Mutations in a nanobody directed at a 2Fe-2S ferredoxin-type domain

The target was a 2Fe-2S ferredoxin-type domain-containing protein from Protostomia.

Target sequence: MERVVHTMPQDPKSEDEVVWITYVLRDGTKKKIRGKVGDNVMYLAHRYDIELEGACEASLACSTCHVYVDDAFANKLDEPKEEEEDMLDQAPALRPNSRLGCQIILRKDLDGMTVTLPQMTRNFYVDGHKPQPH

Starting nanobody, numbered sequentially: EVKLVESGGGLVQPGGSLRLSCAASGSNANSFQAGWYRQTPGKQRDLVADIIDTGKAFYGDSVKGRFTISRDNTKNTVYLQMNSLKPEDTAVYYCYGVGGDLNQYWGQGTQVTVSS

Predicted structure:
């Protein structure tokens, strides 16, 4: 199965590239941060020391970057590919607005989006499956 | 409600230094993320520097190595140390912050002019 390799987040160069996103953490804390068009939601969280997991490094071999996307923005996202849907099926507490954060790429029309970290995650490895750095 | 007040702007010669301050007051004055933008007439605001509550800092490419952002959380104040100033750094500098209520707050700006 193909893994999507994403560009690591970089600082926006001007206000017209800025996309604000809010992460709701497991304890209910909300952290609103400045992202950029083209940023991957999982790696942006890592850049700003937000505790969103990503055990398989965006390889679609785990569901630890699972987030809930607020309803106002969920229908703006591209439909998840079959590989993402298959991996989401492994996630605990799945909801209709569930996505893998590593598959959400910020666009200007997503400015103001909120994603919520689930209360629990599981790092399922199928027997013999090893998510390895590339 | 959060109120941001910038200070420290002024006129300086090329190669000089200035230190800007941005003091936040009011309820919810603590912020996860705060920083500085600058704007010249007729242009969009440019990101200058950004800092999160842990002290991790981020910089626009044109100021890396010359500017340093820092914060004092006990005073709810963010600082921008500007060294090796160039004429192209001339702008109105605005601080911003995200309050505990998740609203974005902006100061009214302080003029920095770098000229002989």

All structures and effects described here were computed rather than measured, and real binding may differ.

In the first round, the nanobody's Y96R variant was predicted to bind about as well as the starting design. In CDR3, Y96 had hydrogen-bonded to the target's R34, whereas arginine formed a salt bridge with target E15 and lay against W20. One polar contact apparently compensated for the other, and the starting sequence remained the working design.

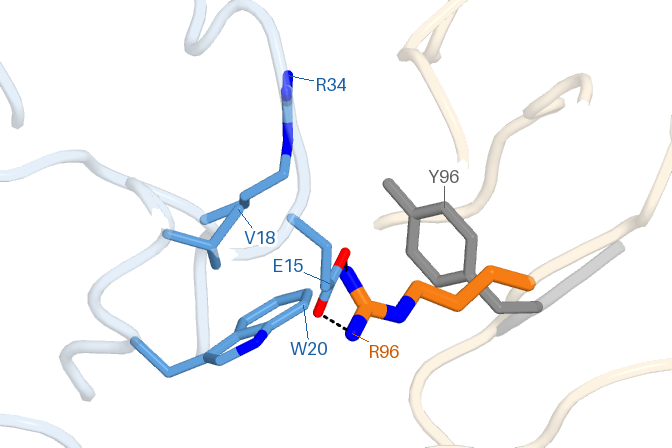
Y96R with target E15, V18, W20 and R34, showing the old side chain in gray, the new one in orange and target residues in blue. Only one of the repeated predictions is pictured each time, with dashes for its possible hydrogen bonds; the text follows the consensus of the predictions, so the two can differ.

In the L102V variant, the binder's predicted hold was essentially unchanged. The shorter CDR3 side chain still met target K30 and K32, but the backbone hydrogen bond to K32 disappeared. Elsewhere, binder T54 gained a hydrogen bond to target D49, while the binder's Q33, K56 and V98 lost interactions with R34, D49 and W20, respectively. Leucine was kept.

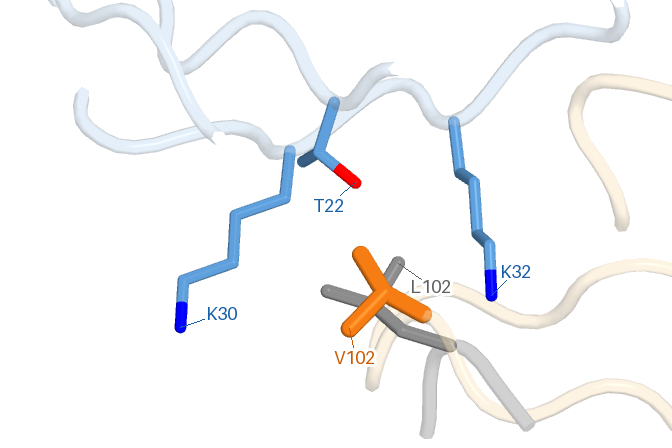
L102V beside target T22, K30 and K32.

Bearing I52L+F58K, the binder was expected to bind far less strongly, and the pair was rejected. Both original CDR2 residues had rested against target Y48, with F58 also meeting R47. The variant could not be placed reliably on the target. Replacing an aromatic ring with a positive charge beside R47 may have been costly, but the two mutations could not be separated.

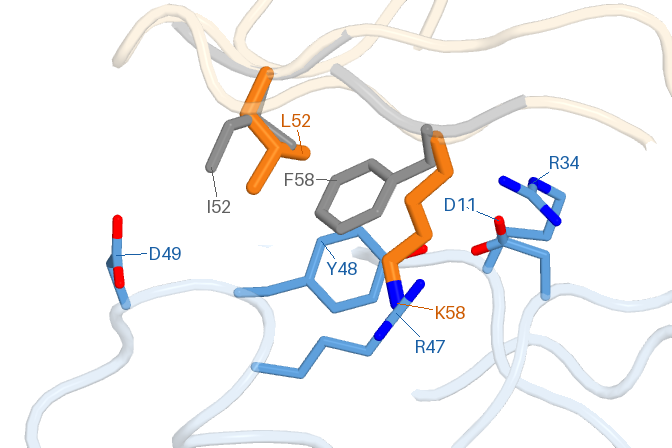
I52L+F58K laid onto the earlier design's pose, with target D11, R34, R47, Y48 and D49.

Judged against the working design, the D50H variant's predicted hold was firmer. This CDR2 position gave up a salt bridge with target R34 and instead settled against Y48. The gain came even though binder F32 lost contact with Y48, and binder Q33 and Q104 lost hydrogen bonds to R34 and W20. Aspartate is costly to strip of water, so a largely neutral residue may have suited this site better. D50H was carried forward.

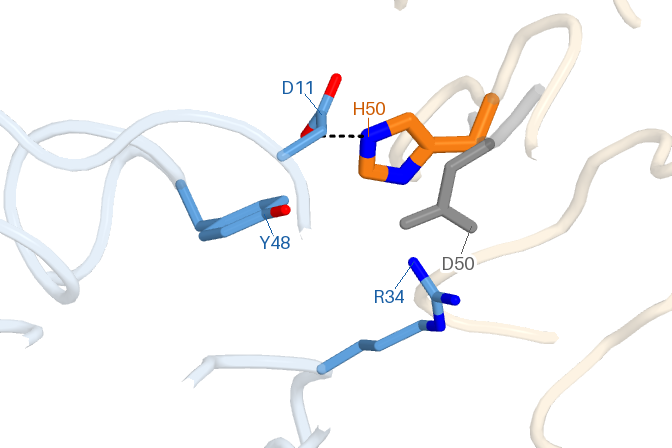
D50H among target D11, R34 and Y48.

The modeled complex suggested that K56E greatly loosened binding. The CDR2 lysine had made a salt bridge with target D49 and a hydrogen bond to the backbone of R47. No dependable pose emerged with glutamate, which would probably repel D49 and cannot donate a hydrogen bond to a backbone carbonyl. Lysine stayed.

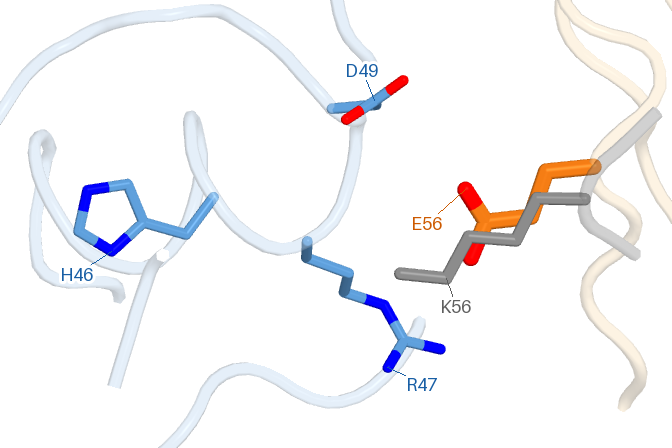
K56E near target H46, R47 and D49.

Carrying H50F, the binder was predicted to bind far worse than the working design. Histidine had lain against target Y48, but with phenylalanine the binding arrangement became uncertain. The larger, rigid ring may have been difficult to accommodate, and histidine was retained.

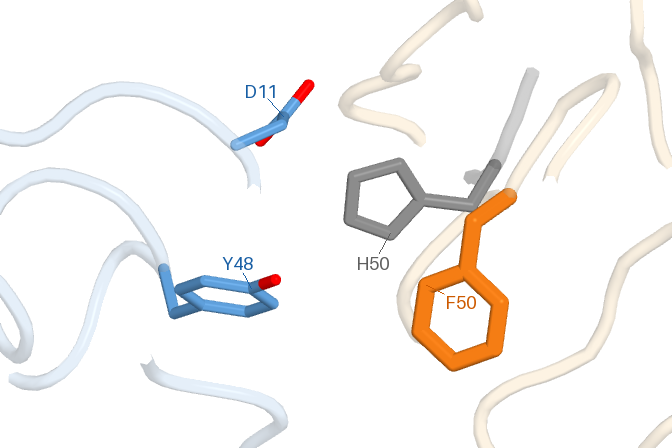
H50F with target D11 and Y48.

The Q104R variant was, by prediction, a roughly equivalent binder. Like the glutamine it replaced in CDR3, arginine rested on target W20, but it also brought a positive charge close to target K32. Any benefit from the indole contact may have been offset by repulsion, and the mutation was not adopted.

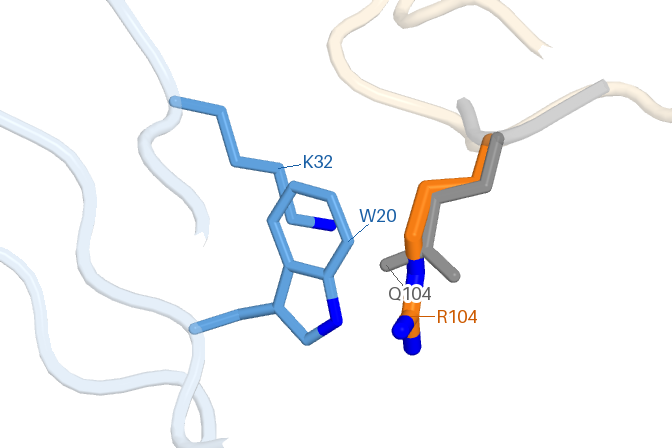
Q104R beside target W20 and K32.

With H50R+Y59N, the binder's computed hold was weaker. In CDR2, H50 had contacted target Y48, while Y59 had only grazed D11. The variant had no trustworthy pose, so neither mutation could be singled out, although a long cation at position 50 might sit poorly near target R34. Both were discarded.

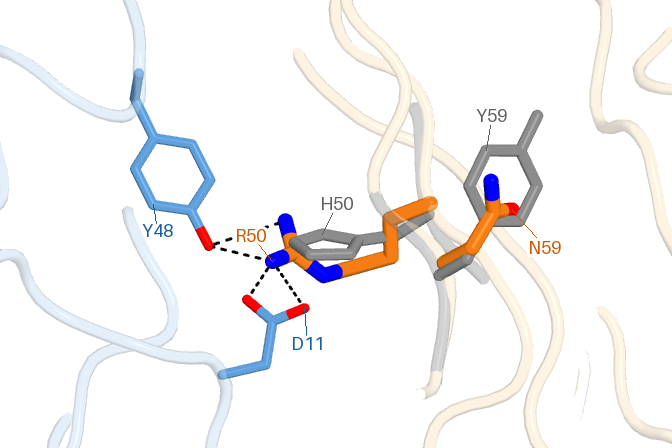
H50R+Y59N with target D11 and Y48.

Bearing H50I, the binder was expected to bind with much the same strength. Isoleucine made only marginal contact with target Y48, so histidine's closer approach seemed dispensable. Alongside the aspartate and phenylalanine results, this suggested that the position favored an uncharged side chain of moderate size. The working design kept histidine.

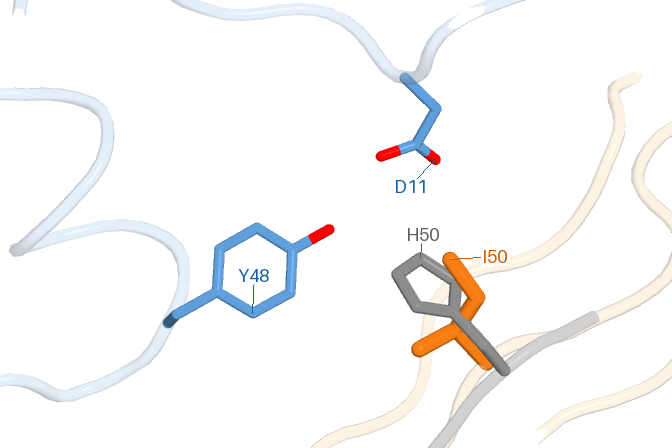
H50I near target D11 and Y48.

The Y96F variant's predicted hold was neither appreciably firmer nor looser. In this working design Y96 only brushed target W20, and phenylalanine made no persistent contact with the target. The hydroxyl therefore appeared to contribute little, and tyrosine was left in place.

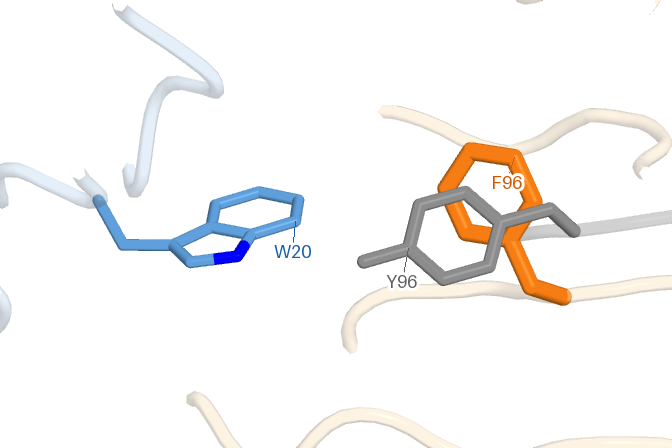
Y96F with target W20.

Modeling indicated that I52L+D53Q loosened binding severely, and neither was kept. In CDR2, I52 had lain against target Y48 and D53 had formed a salt bridge with K31, whereas the variant could not be positioned with confidence. Both pairs containing I52L had fared badly, which cast suspicion on leucine's different branching. It was never tested alone, however, and losing the acidic residue could also have mattered.

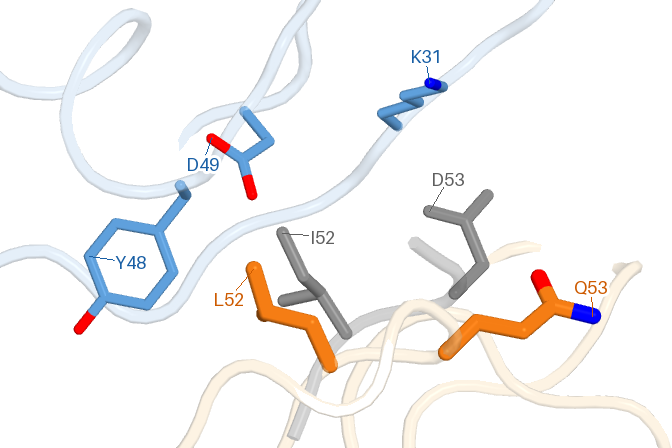
I52L+D53Q with target K31, Y48 and D49.

Carrying T54H, the binder was predicted to bind much like the working design. Histidine preserved this CDR2 position's hydrogen bond to target D49 and also leaned against that residue, while binder F32 regained contact with Y48. The additional contacts brought no evident benefit, and threonine was retained.

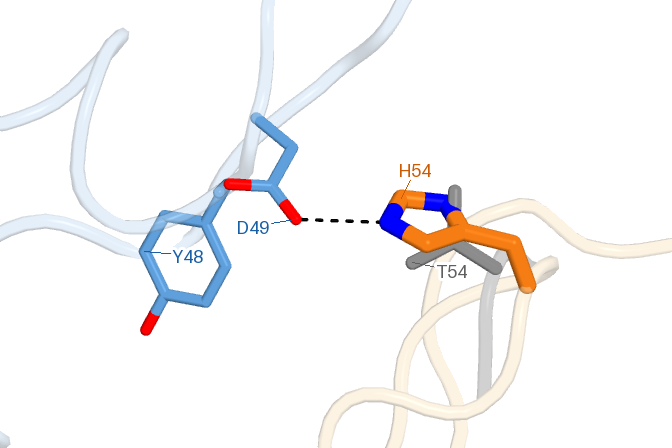
T54H beside target Y48 and D49.

The Q33L+Y59H variant was a stronger predicted binder and became the working design. In CDR1, Q33 had only skimmed target W20, K32, I33, R34 and Y48, whereas leucine fitted against W20 and I33. Position 59 went from grazing target D11 to having no lasting contact, and binder D53 lost its salt bridge with K31. A hydrophobic side chain meeting two hydrophobic residues was a plausible source of the gain, although neither mutation was tested separately.

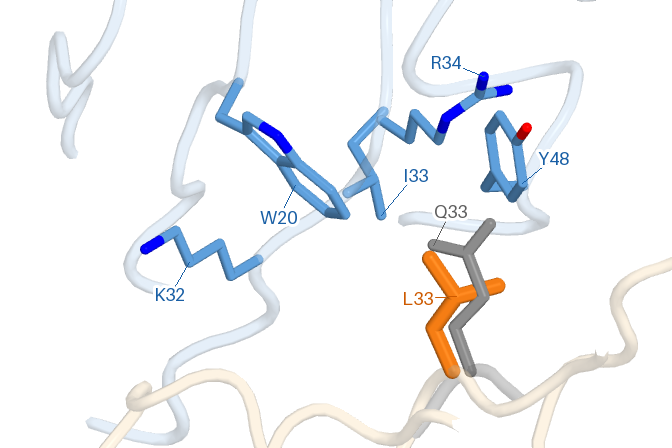
Q33L among target W20, K32, I33, R34 and Y48.

In the Y96K variant, the binder's predicted hold was far weaker. Tyrosine had been only lightly in touch with target W20 and R34, yet lysine left the complex without a reliable pose. Those slight contacts did not explain the loss. Because arginine had been tolerated in the starting design, any penalty for positive charge presumably depended on the side chain or its altered surroundings. Tyrosine stayed.

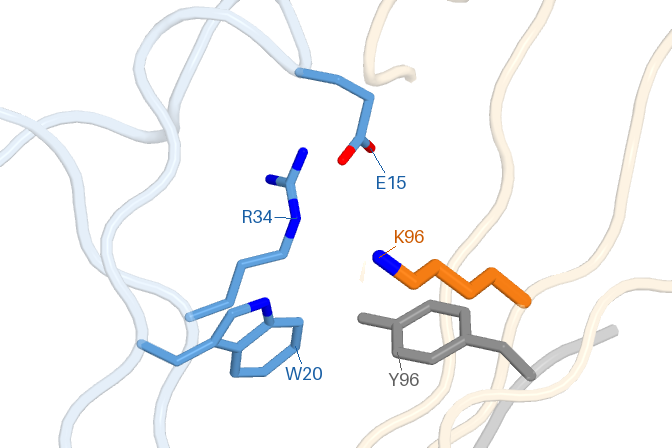
Y96K with target E15, W20 and R34.

Bearing F58L, the binder was computed to bind far less strongly. Leucine still met target R47 and Y48 and even reached D11, so no lost partner accounted for the result. A flat aromatic ring probably engaged the arginine and tyrosine in a way that a branched aliphatic group could not. Phenylalanine was kept.

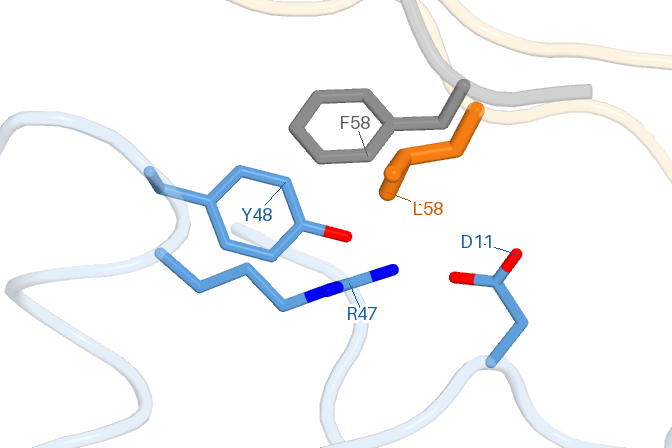
F58L against target D11, R47 and Y48.

Judged against the working design, the V98F variant's expected hold was firmer, and the mutation was adopted. In CDR3, valine had contacted target K32, whereas phenylalanine spanned both K32 and W20. Binder L33 and Q104 lost their contacts with W20, and framework D61 gained a salt bridge with target K13. The larger ring seemed to take over the tryptophan surface while also covering the lysine's hydrocarbon chain.

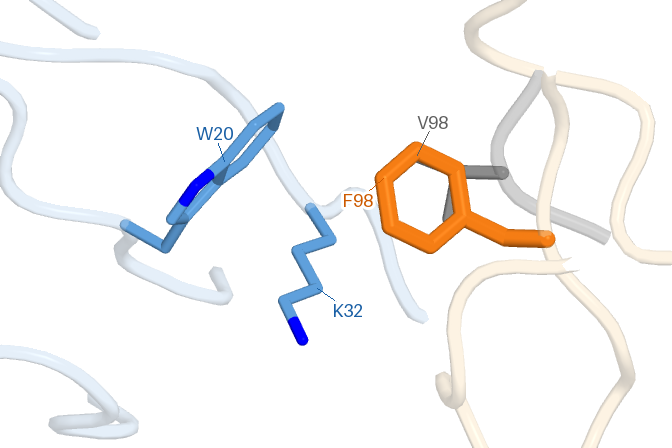
V98F beside target W20 and K32.

When Y96R was tried again, modeling suggested that it greatly loosened binding, and it was rejected. Tyrosine had made only glancing contact with target W20, and no credible pose was found with arginine. The same mutation had been neutral in the first round, so the intervening mutations had apparently removed that tolerance, perhaps by leaving less room for a long, charged side chain.

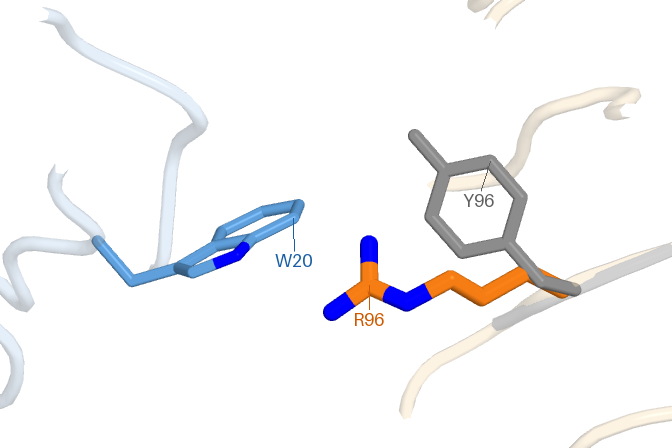
Y96R laid onto the earlier design's pose, with target W20.

The best design overall carried Q33L+D50H+Y59H+V98F. It was predicted to bind far better than the starting nanobody, although confidence in its modeled interface was only moderate.

Final sequence: EVKLVESGGGLVQPGGSLRLSCAASGSNANSFLAGWYRQTPGKQRDLVAHIIDTGKAFHGDSVKGRFTISRDNTKNTVYLQMNSLKPEDTAVYYCYGFGGDLNQYWGQGTQVTVSS

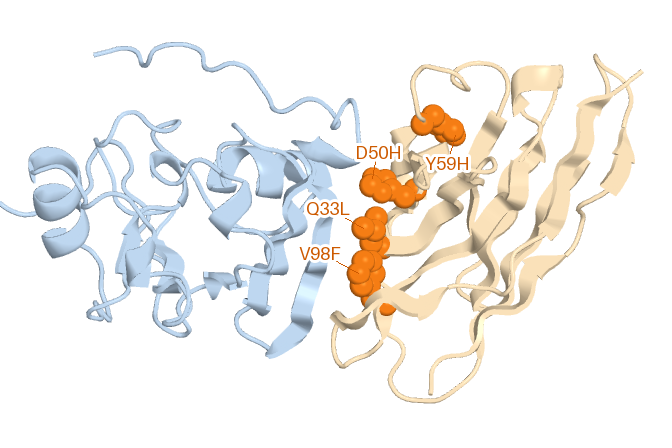
The final complex, with the target in pale blue, the binder in pale orange and side chains that differ from the start as orange spheres.

The predictions favored a binder that covered two neighboring patches of this target. On the strands, aromatic F98 covered target W20 and K32, while binder L102 met T22, K30 and K32, although valine served about as well there. In CDR1, F32 lay against target K31, I33 and I50, and leucine at position 33 was favored as part of a pair. Around target R47 and Y48, the preferred binder residues were an aromatic at 58, an uncharged residue of moderate size at 50 and the original isoleucine at 52. Lysine at 56 complemented target D49 and the R47 backbone. Further polar contacts joined binder N30 to target K30, H50 to Y48, Y37 to E15 and R34, and D61 to K13.

The predictions disfavored glutamate at binder position 56, leucine at 58, phenylalanine at 50 and, in the later designs, lysine or arginine at 96, where an aromatic residue was the safer choice. An added contact or salt bridge was not in itself a sign of better predicted binding, and a mutation tolerated in one design was not necessarily tolerated in its successors.